# Designing a minibinder against thymidylate kinase

The target, thymidylate kinase from Cyanobacteriota: MRGRFLVLEGIDGCGKTTQLKALADWLPASGLMPSGAQLITTREPGGTALGQALRQLLLHPPEEQAPATRAELLLYAADRAQHVQTRLEPALAAGDWVLSDRYCGSTAAYQGYGRGLDLDLITQLEQLATAGLQPDLCLWLELSPELAAQRRSGQQQDRIEAEGLAFLARVHQGFAELSQRPLWRRVDASLPPEQVHQQVQHLVREGLELAL

The starting binder: MTHRERTLALLRRAVGDDPIGYFAGGIFAAAADPENSPEARELIARGLKNLDAAERGEDTEDFDFLR

This is the structural model for those sequences.
Amino acid sequence: MRGRFLVLEGIDGCGKTTQLKALADWLPASGLMPSGAQLITTREPGGTALGQALRQLLLHPPEEQAPATRAELLLYAADRAQHVQTRLEPALAAGDWVLSDRYCGSTAAYQGYGRGLDLDLITQLEQLATAGLQPDLCLWLELSPELAAQRRSGQQQDRIEAEGLAFLARVHQGFAELSQRPLWRRVDASLPPEQVHQQVQHLVREGLELAL
Amino acid sequence: MTHRERTLALLRRAVGDDPIGYFAGGIFAAAADPENSPEARELIARGLKNLDAAERGEDTEDFDFLR
């Protein structure tokens, strides 16, 4: 039996790391996973050896030589293509479940809405990169751009995080649009972390039962 | 249109006049190869070597996948 593919999305500072860990701890004990299935946690960019090198170039380019916007898009697409072909698809085909920190939604939100790149171009690149692999459930950890920026105050920033509040607002709008899709669920990430996790548990049970 | 032809057409639309753009396009084309051919795997290995060398400030290979 093919495994399930779950994705967490959200702007930086939304608490995704905390919730991803909590969900990864809970899922194997939840009764939802078939006996013998393993949970694979991963992320994009950086879910493969190539992806780790691409992540470094994308987020921490040497001497502030950032990729041009179209090159940025292609690097994310390359990371995803490698991740899907060599890690995600083999795991799912073996019956293991996958929980990913970011997927296609991030590219549409950041490179599409944030950078202003053509959404139709992005869709076509994603069709090639993913070979049609879609999540069974995508959870958007919704947090206002202001609160997210406030939570990140004083932290070391990568190149994407340094773009400022106006960019973050466009990214947030992008996730809001994507969240209207059938396999997406909105999570109120402004709540205390334990309450956010309880909400995540509920939405996972509901979302996977409806997919059956 | 074949997968290769569609991929090249999309990459030509996406690739800018930028060496990182050419590199990214080549790596994407290899990584998105549905056959995961030995040629695609070799190109990935070359790309990884190039990225490692660039991170260390060493000489990198010219990477032009469109020719």

Every structure and effect on binding described here is a computed estimate, presumably reasonable but not measured.

## The middle helix and its flanks

Problem: If A31W and E55N go into the binder, is the modelled complex more or less stable?

Solution: Far less stable, by prediction. Binder A31, in helix 2, rests against target A81 and Q82, and its backbone hydrogen-bonds to target Q85. Binder E55, in helix 3, only grazes target Q56. The mutant cannot be placed reliably on the target. Tryptophan is probably too bulky for the alanine's space, though the two mutations are not separated. The starting design remains the parent sequence, the best so far and the basis for the next mutant.

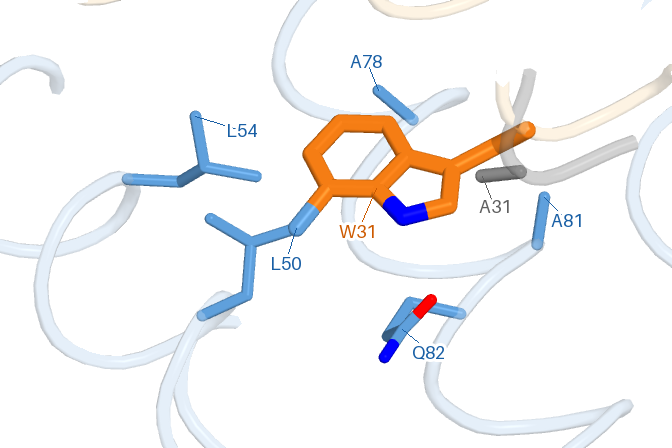
Binder mutation A31W among target L50, L54, A78, A81 and Q82, with the old side chain gray, the new one orange and target residues blue. Throughout, dashed lines are the polar contacts of just the one model drawn; the description keeps to bonds found in a majority of the models.

Problem: Is it true that A31G with E55D leaves predicted binding unaffected?

Solution: No, predicted binding drops, and the parent sequence stays. Glycine removes the methyl group that meets target A81 and Q82 and tends to loosen a helix, while aspartate keeps the charge at binder position 55 on a shorter side chain. Either could contribute, and no dependable model of the complex emerges to tell us which.

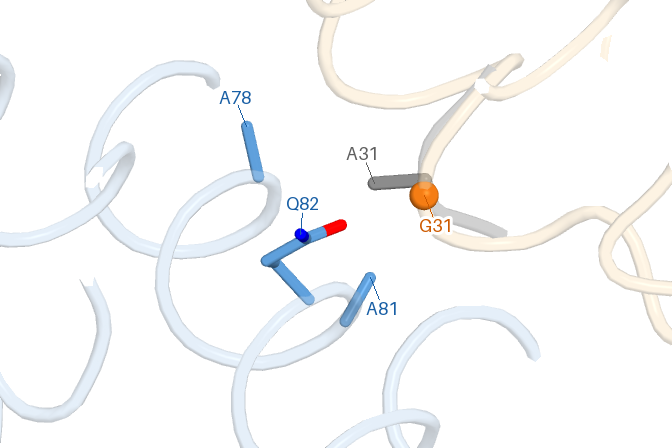
Binder mutation A31G beside target A78, A81 and Q82.

Problem: Briefly, what does L51R do to predicted binding?

Solution: It impairs it. Binder L51, in helix 3, lies against target A53 and L54, and with arginine there the binder's placement becomes uncertain. A charged group presumably pays to shed its water against these nonpolar residues and gets little back. We keep leucine.

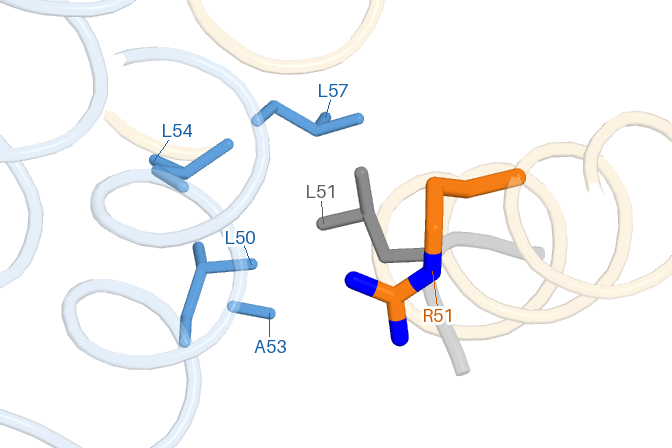
Binder mutation L51R facing target L50, A53, L54 and L57.

Problem: If we make H3V and D33T, do we lose predicted affinity?

Solution: Yes, it is expected to fall, so neither is kept. Binder H3, in helix 1, brushes target L128, and binder D33, in a loop, hydrogen-bonds through its backbone to target Q85. The mutant has no clear bound arrangement. Branched threonine might reshape the loop, but the contacts do not identify the cause.

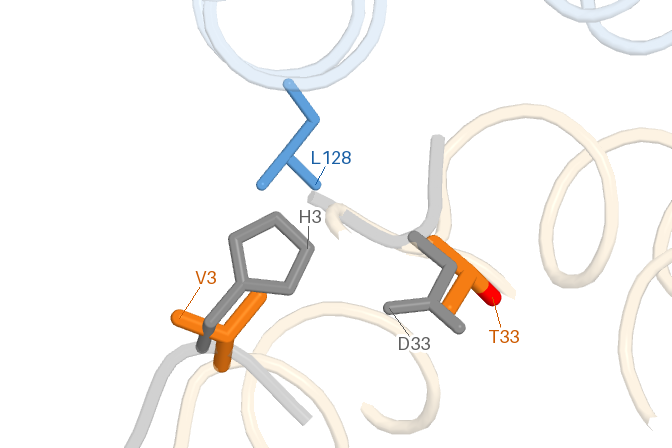
Binder mutations D33T and H3V, with target L128.

## Helix 3 and the end of helix 2

Problem: With E55M in the binder, should we expect a more or less stable complex?

Solution: Far more stable, in the prediction. Where glutamate hardly reaches target Q56, methionine nestles against target L57 and the loop prolines P61, P62 and P67. A long, flexible side chain without a negative charge seems to suit this surface. The contacts shift elsewhere too: binder L48 and L51 gain target A53 and L75, while binder I20, I27 and A31 ease away from target A71, A78 and A81, respectively. E55M enters the parent sequence.

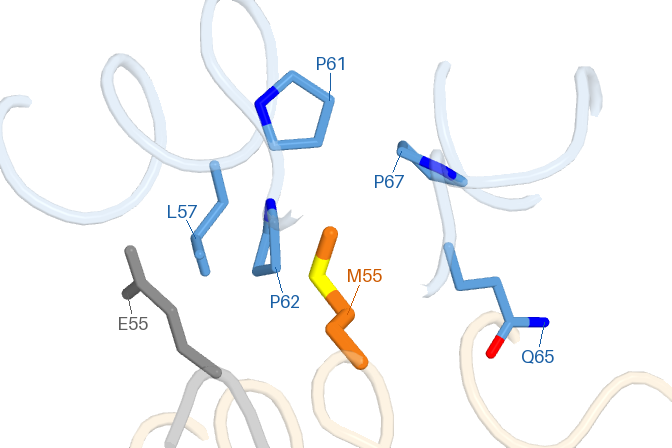
Binder mutation E55M near target L57, P61, P62, Q65 and P67, with the old binder laid onto the new pose.

Problem: Is it true that A31Y makes no difference to modelled binding?

Solution: No, modelled binding drops steeply. In the parent sequence, A31 lightly touches target A78, A81, Q82 and Q85, and with tyrosine no convincing complex forms. This mutation stands alone, so the damage belongs to binder position 31. Light contact need not mean spare room: the helix probably lies too close to the target to admit a ring. Alanine stays.

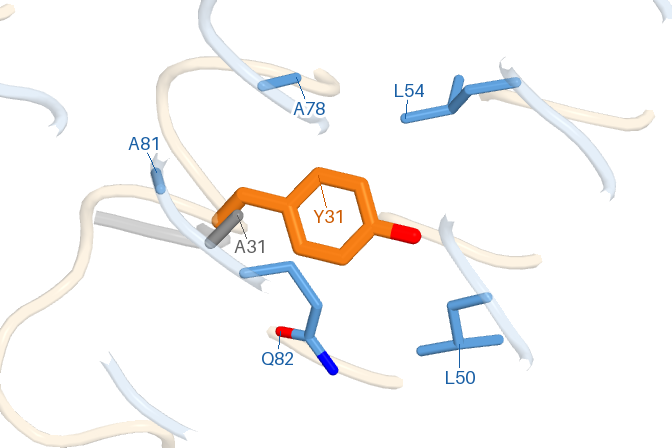
Binder mutation A31Y among target L50, L54, A78, A81 and Q82.

Problem: In short, how does A32Y affect computed binding?

Solution: It impairs it severely. Binder A32, in helix 2, skims target A81, Q85 and L128. Tyrosine does settle against target L128, and binder V15 and I20 pick up target L74 and A71, but binder F28 loses target L125. The new ring may disturb the seating of that phenylalanine, a cost that extra contacts need not repay. We retain A32.

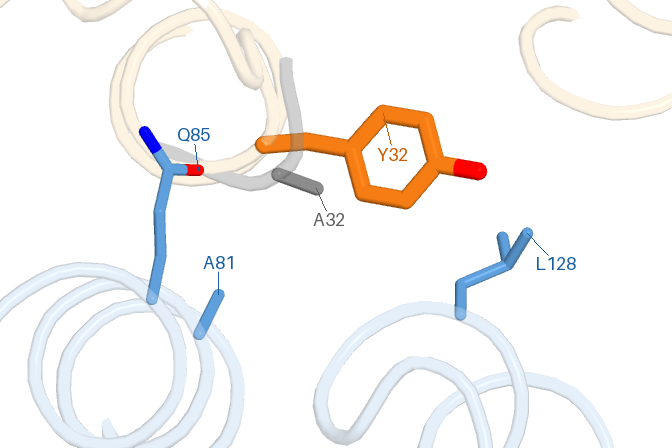
Binder mutation A32Y beside target A81, Q85 and L128.

Problem: If we make I44N and M55S, does predicted affinity fall?

Solution: Yes, it is predicted to fall a long way. Both sit in helix 3, where I44 covers target L50 and M55 spans target L57, P61, P62 and P67. The mutant finds no trustworthy position. Its polar side chains likely give up hydrophobic packing at two places, though we cannot apportion the loss. The parent sequence is unchanged.

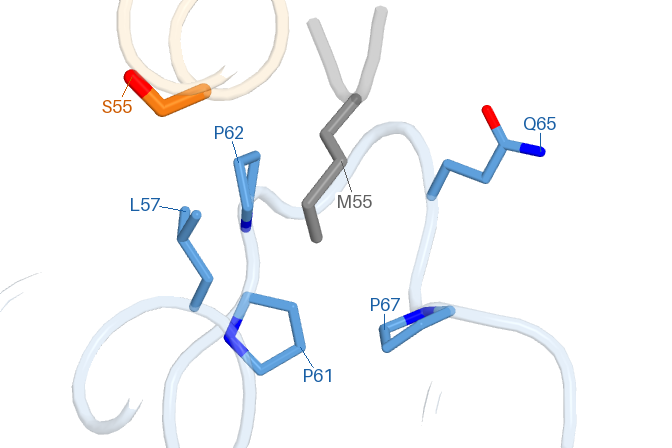
Binder mutation M55S near target L57, P61, P62, Q65 and P67, with the mutant laid onto the earlier design's pose.

## The faces of helices 1 and 2

Problem: If R13Q and A31H go in together, is the predicted complex more or less stable?

Solution: Much less stable, as modelled, and neither is carried forward. Binder R13, in helix 1, hydrogen-bonds to target R70 through its backbone, which glutamine could also do. Histidine puts another ring where binder A31 skirts target A78, A81, Q82 and Q85. With the bound geometry unresolved, histidine is the likelier culprit only by analogy with A31Y.

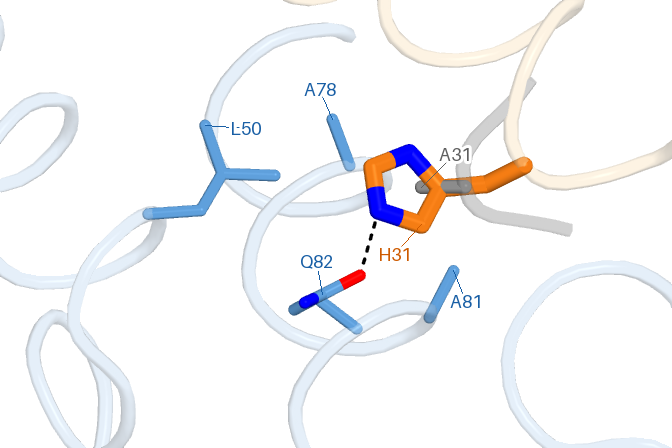
Binder mutation A31H among target L50, A78, A81 and Q82.

Problem: Is it true that A14L with I27E leaves expected binding as it is?

Solution: No, expected binding drops sharply. Binder A14, in helix 1, meets target L74 and L121, and binder I27, in helix 2, meets target L50. The mutant does not settle into a credible complex. Leucine might crowd its neighbours, or glutamate might bury a charge against a nonpolar surface, and this pair cannot distinguish the two. Both are set aside.

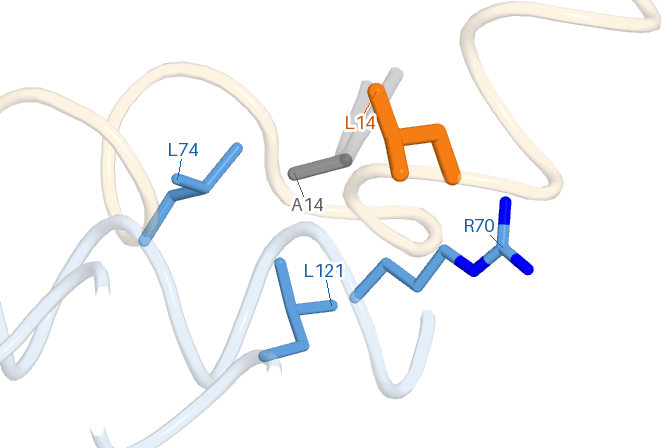
Binder mutation A14L near target R70, L74 and L121, with the mutant laid onto the earlier design's pose.

Problem: Briefly, what of I27Q and predicted binding?

Solution: It is greatly impaired. The isoleucine that leans on target L50 is gone, and the binder's position is again in doubt. Since even a neutral amide fares badly, binder position 27 appears to need a hydrophobic side chain, which could also account for the glutamate mutant. I27 stays.

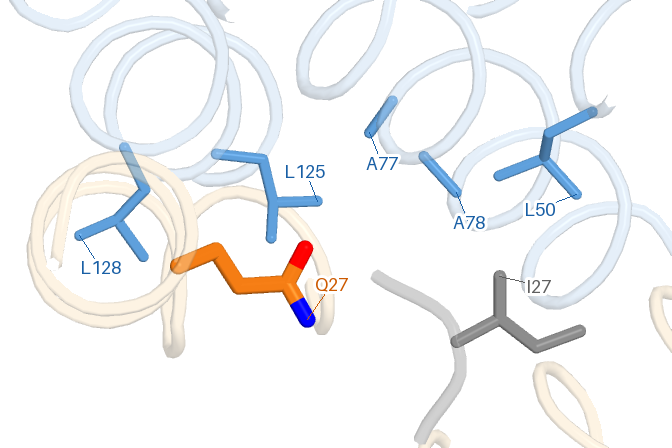
Binder mutation I27Q with target L50, A77, A78, L125 and L128, the mutant laid onto the earlier design's pose.

Problem: If we make R13Q and A14I, do we lose modelled affinity?

Solution: No, we are predicted to gain it. Binder Q13 preserves the backbone hydrogen bond to target R70. Binder I14 keeps alanine's contacts with target L74 and L121 and adds target R70 and L125, although binder T7 lets go of target L128 and binder F28 of target A81. Fuller packing of this leucine-rich patch is a plausible reason, but neither mutation is tested alone. The apparent room here also points to I27E as the trouble in the A14L mutant. R13Q and A14I join the parent sequence.

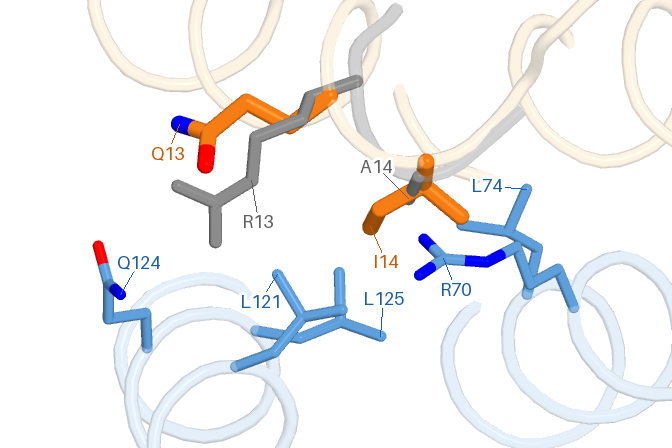
Binder mutations A14I and R13Q with target R70, L74, L121, Q124 and L125.

Problem: If G21V and D52K go into the binder, is the computed complex more or less stable?

Solution: More stable, as computed. In helix 2, G21 scarcely meets target A71 and L74, whereas valine presses against target R70 and A71. In helix 3, D52 only brushes target L57 and P62, whereas lysine lies against that leucine. Both add hydrocarbon surface, which may explain their joint gain.

Elsewhere, binder H3 gains a hydrogen bond to the backbone of target L128, binder R6 contacts the same leucine, and the backbone of binder A31 bonds to target Q82. Binder I20, L48 and L51 lose target P67, A53 and L57, respectively. Both mutations are carried forward.

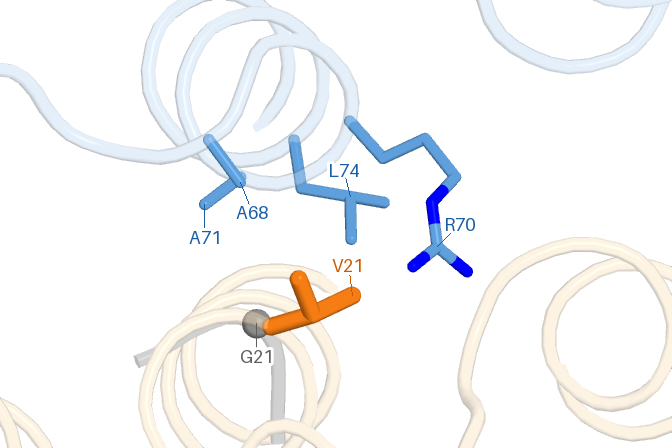
Binder mutation G21V beside target A68, R70, A71 and L74.

## Around target L128 and the proline loop

Problem: Is it true that L10I with K52E leaves predicted binding unaffected?

Solution: Yes, the prediction is essentially unchanged. Binder L10, in helix 1, touches target L121, Q124, L125 and L128, of which isoleucine retains Q124 and L128. Glutamate lies against target L57 as lysine does, while binder M55 loses target P67. The tolerated charge reversal suggests that reach matters more than charge at binder position 52. The parent sequence stands.

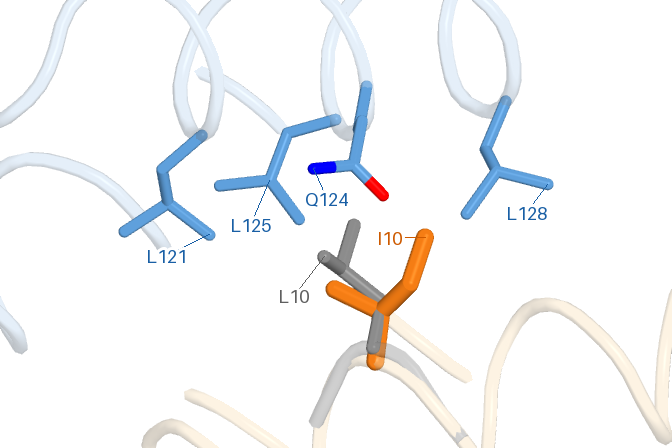
Binder mutation L10I facing target L121, Q124, L125 and L128.

Problem: In brief, what do D18G and M55R do to modelled binding?

Solution: Next to nothing. Binder D18, in a loop, has only a glancing contact with target A68, and glycine makes no lasting one. Arginine trades methionine's packing against target P61, P62 and P67 for hydrogen bonds to the backbone of target L57 and Q65, plus packing and a salt bridge with target E63. Binder R6 slips off target L128. Polar contacts seem able to substitute for nonpolar ones here, and target E63 may explain why the original glutamate is disfavored. We keep the parent sequence.

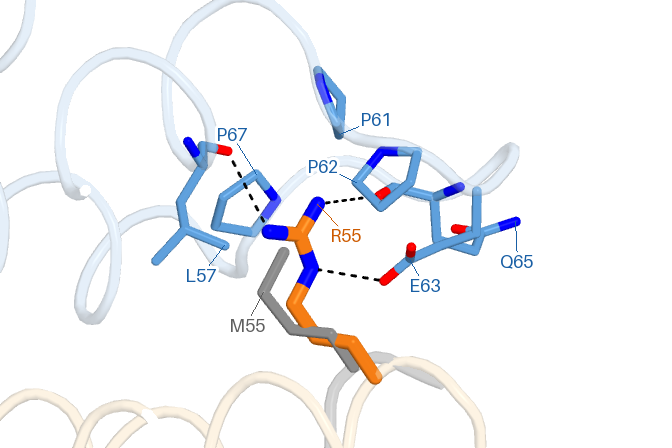
Binder mutation M55R with target L57, P61, P62, E63, Q65 and P67.

Problem: If we make H3R and G25A, do we give up predicted affinity?

Solution: No, it is expected to stay about the same. Like histidine, arginine hydrogen-bonds to the backbone of target L128, though without the accompanying packing. In helix 2, alanine grazes target L74 just as glycine does. Binder R6 loses target L128 and binder M55 loses target P67, at no evident net cost. Neither mutation is adopted.

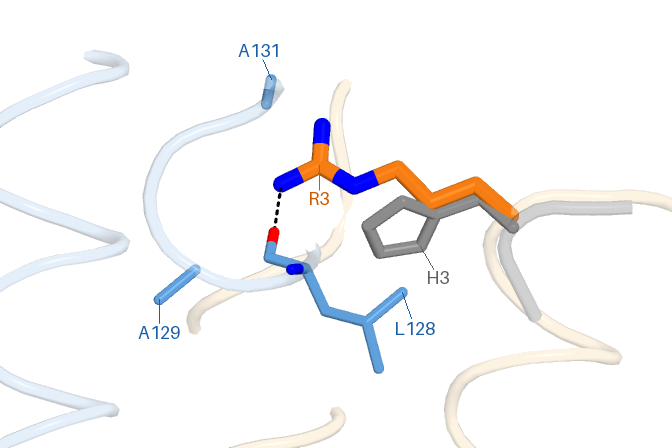
Binder mutation H3R near target L128, A129 and A131.

## The whole interface

The best design carries R13Q, A14I, G21V, D52K and E55M. It is predicted to bind far better than the start, with a confidently modelled interface.

Its sequence: MTHRERTLALLRQIVGDDPIVYFAGGIFAAAADPENSPEARELIARGLKNLKAAMRGEDTEDFDFLR

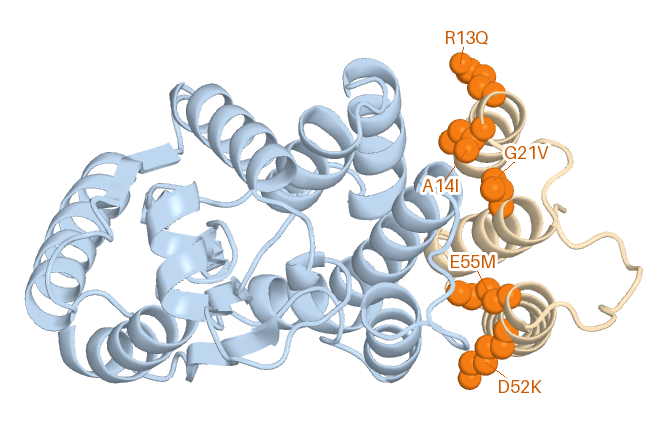
The final complex, with the target pale blue, the binder pale orange and side chains that differ from the start as orange spheres.

What, then, does this target want? The predictions favor a largely hydrophobic face. Binder L10, I14, V21, A24 and F28 cover the target helices bearing R70 to A78 and L121 to A129. Isoleucine at binder position 14 and valine at 21 each belong to a favorable pair, and position 10 appears to accept leucine or isoleucine. Backbone hydrogen bonds from binder A31 and D33 to target Q82 and Q85 complete this side.

On helix 3, binder I44 and L48 cover target L50, and binder L51 meets target L75. The predictions favor enough length at binder position 52 to reach target L57, with either charge. Their clearest single preference is for methionine over glutamate at binder position 55, against the target's proline loop, with arginine an apparent alternative.

They favor keeping alanine at binder positions 31 and 32, and avoiding rings there, polar side chains at 27, arginine at 51, and small polar replacements at 44 and 55 together.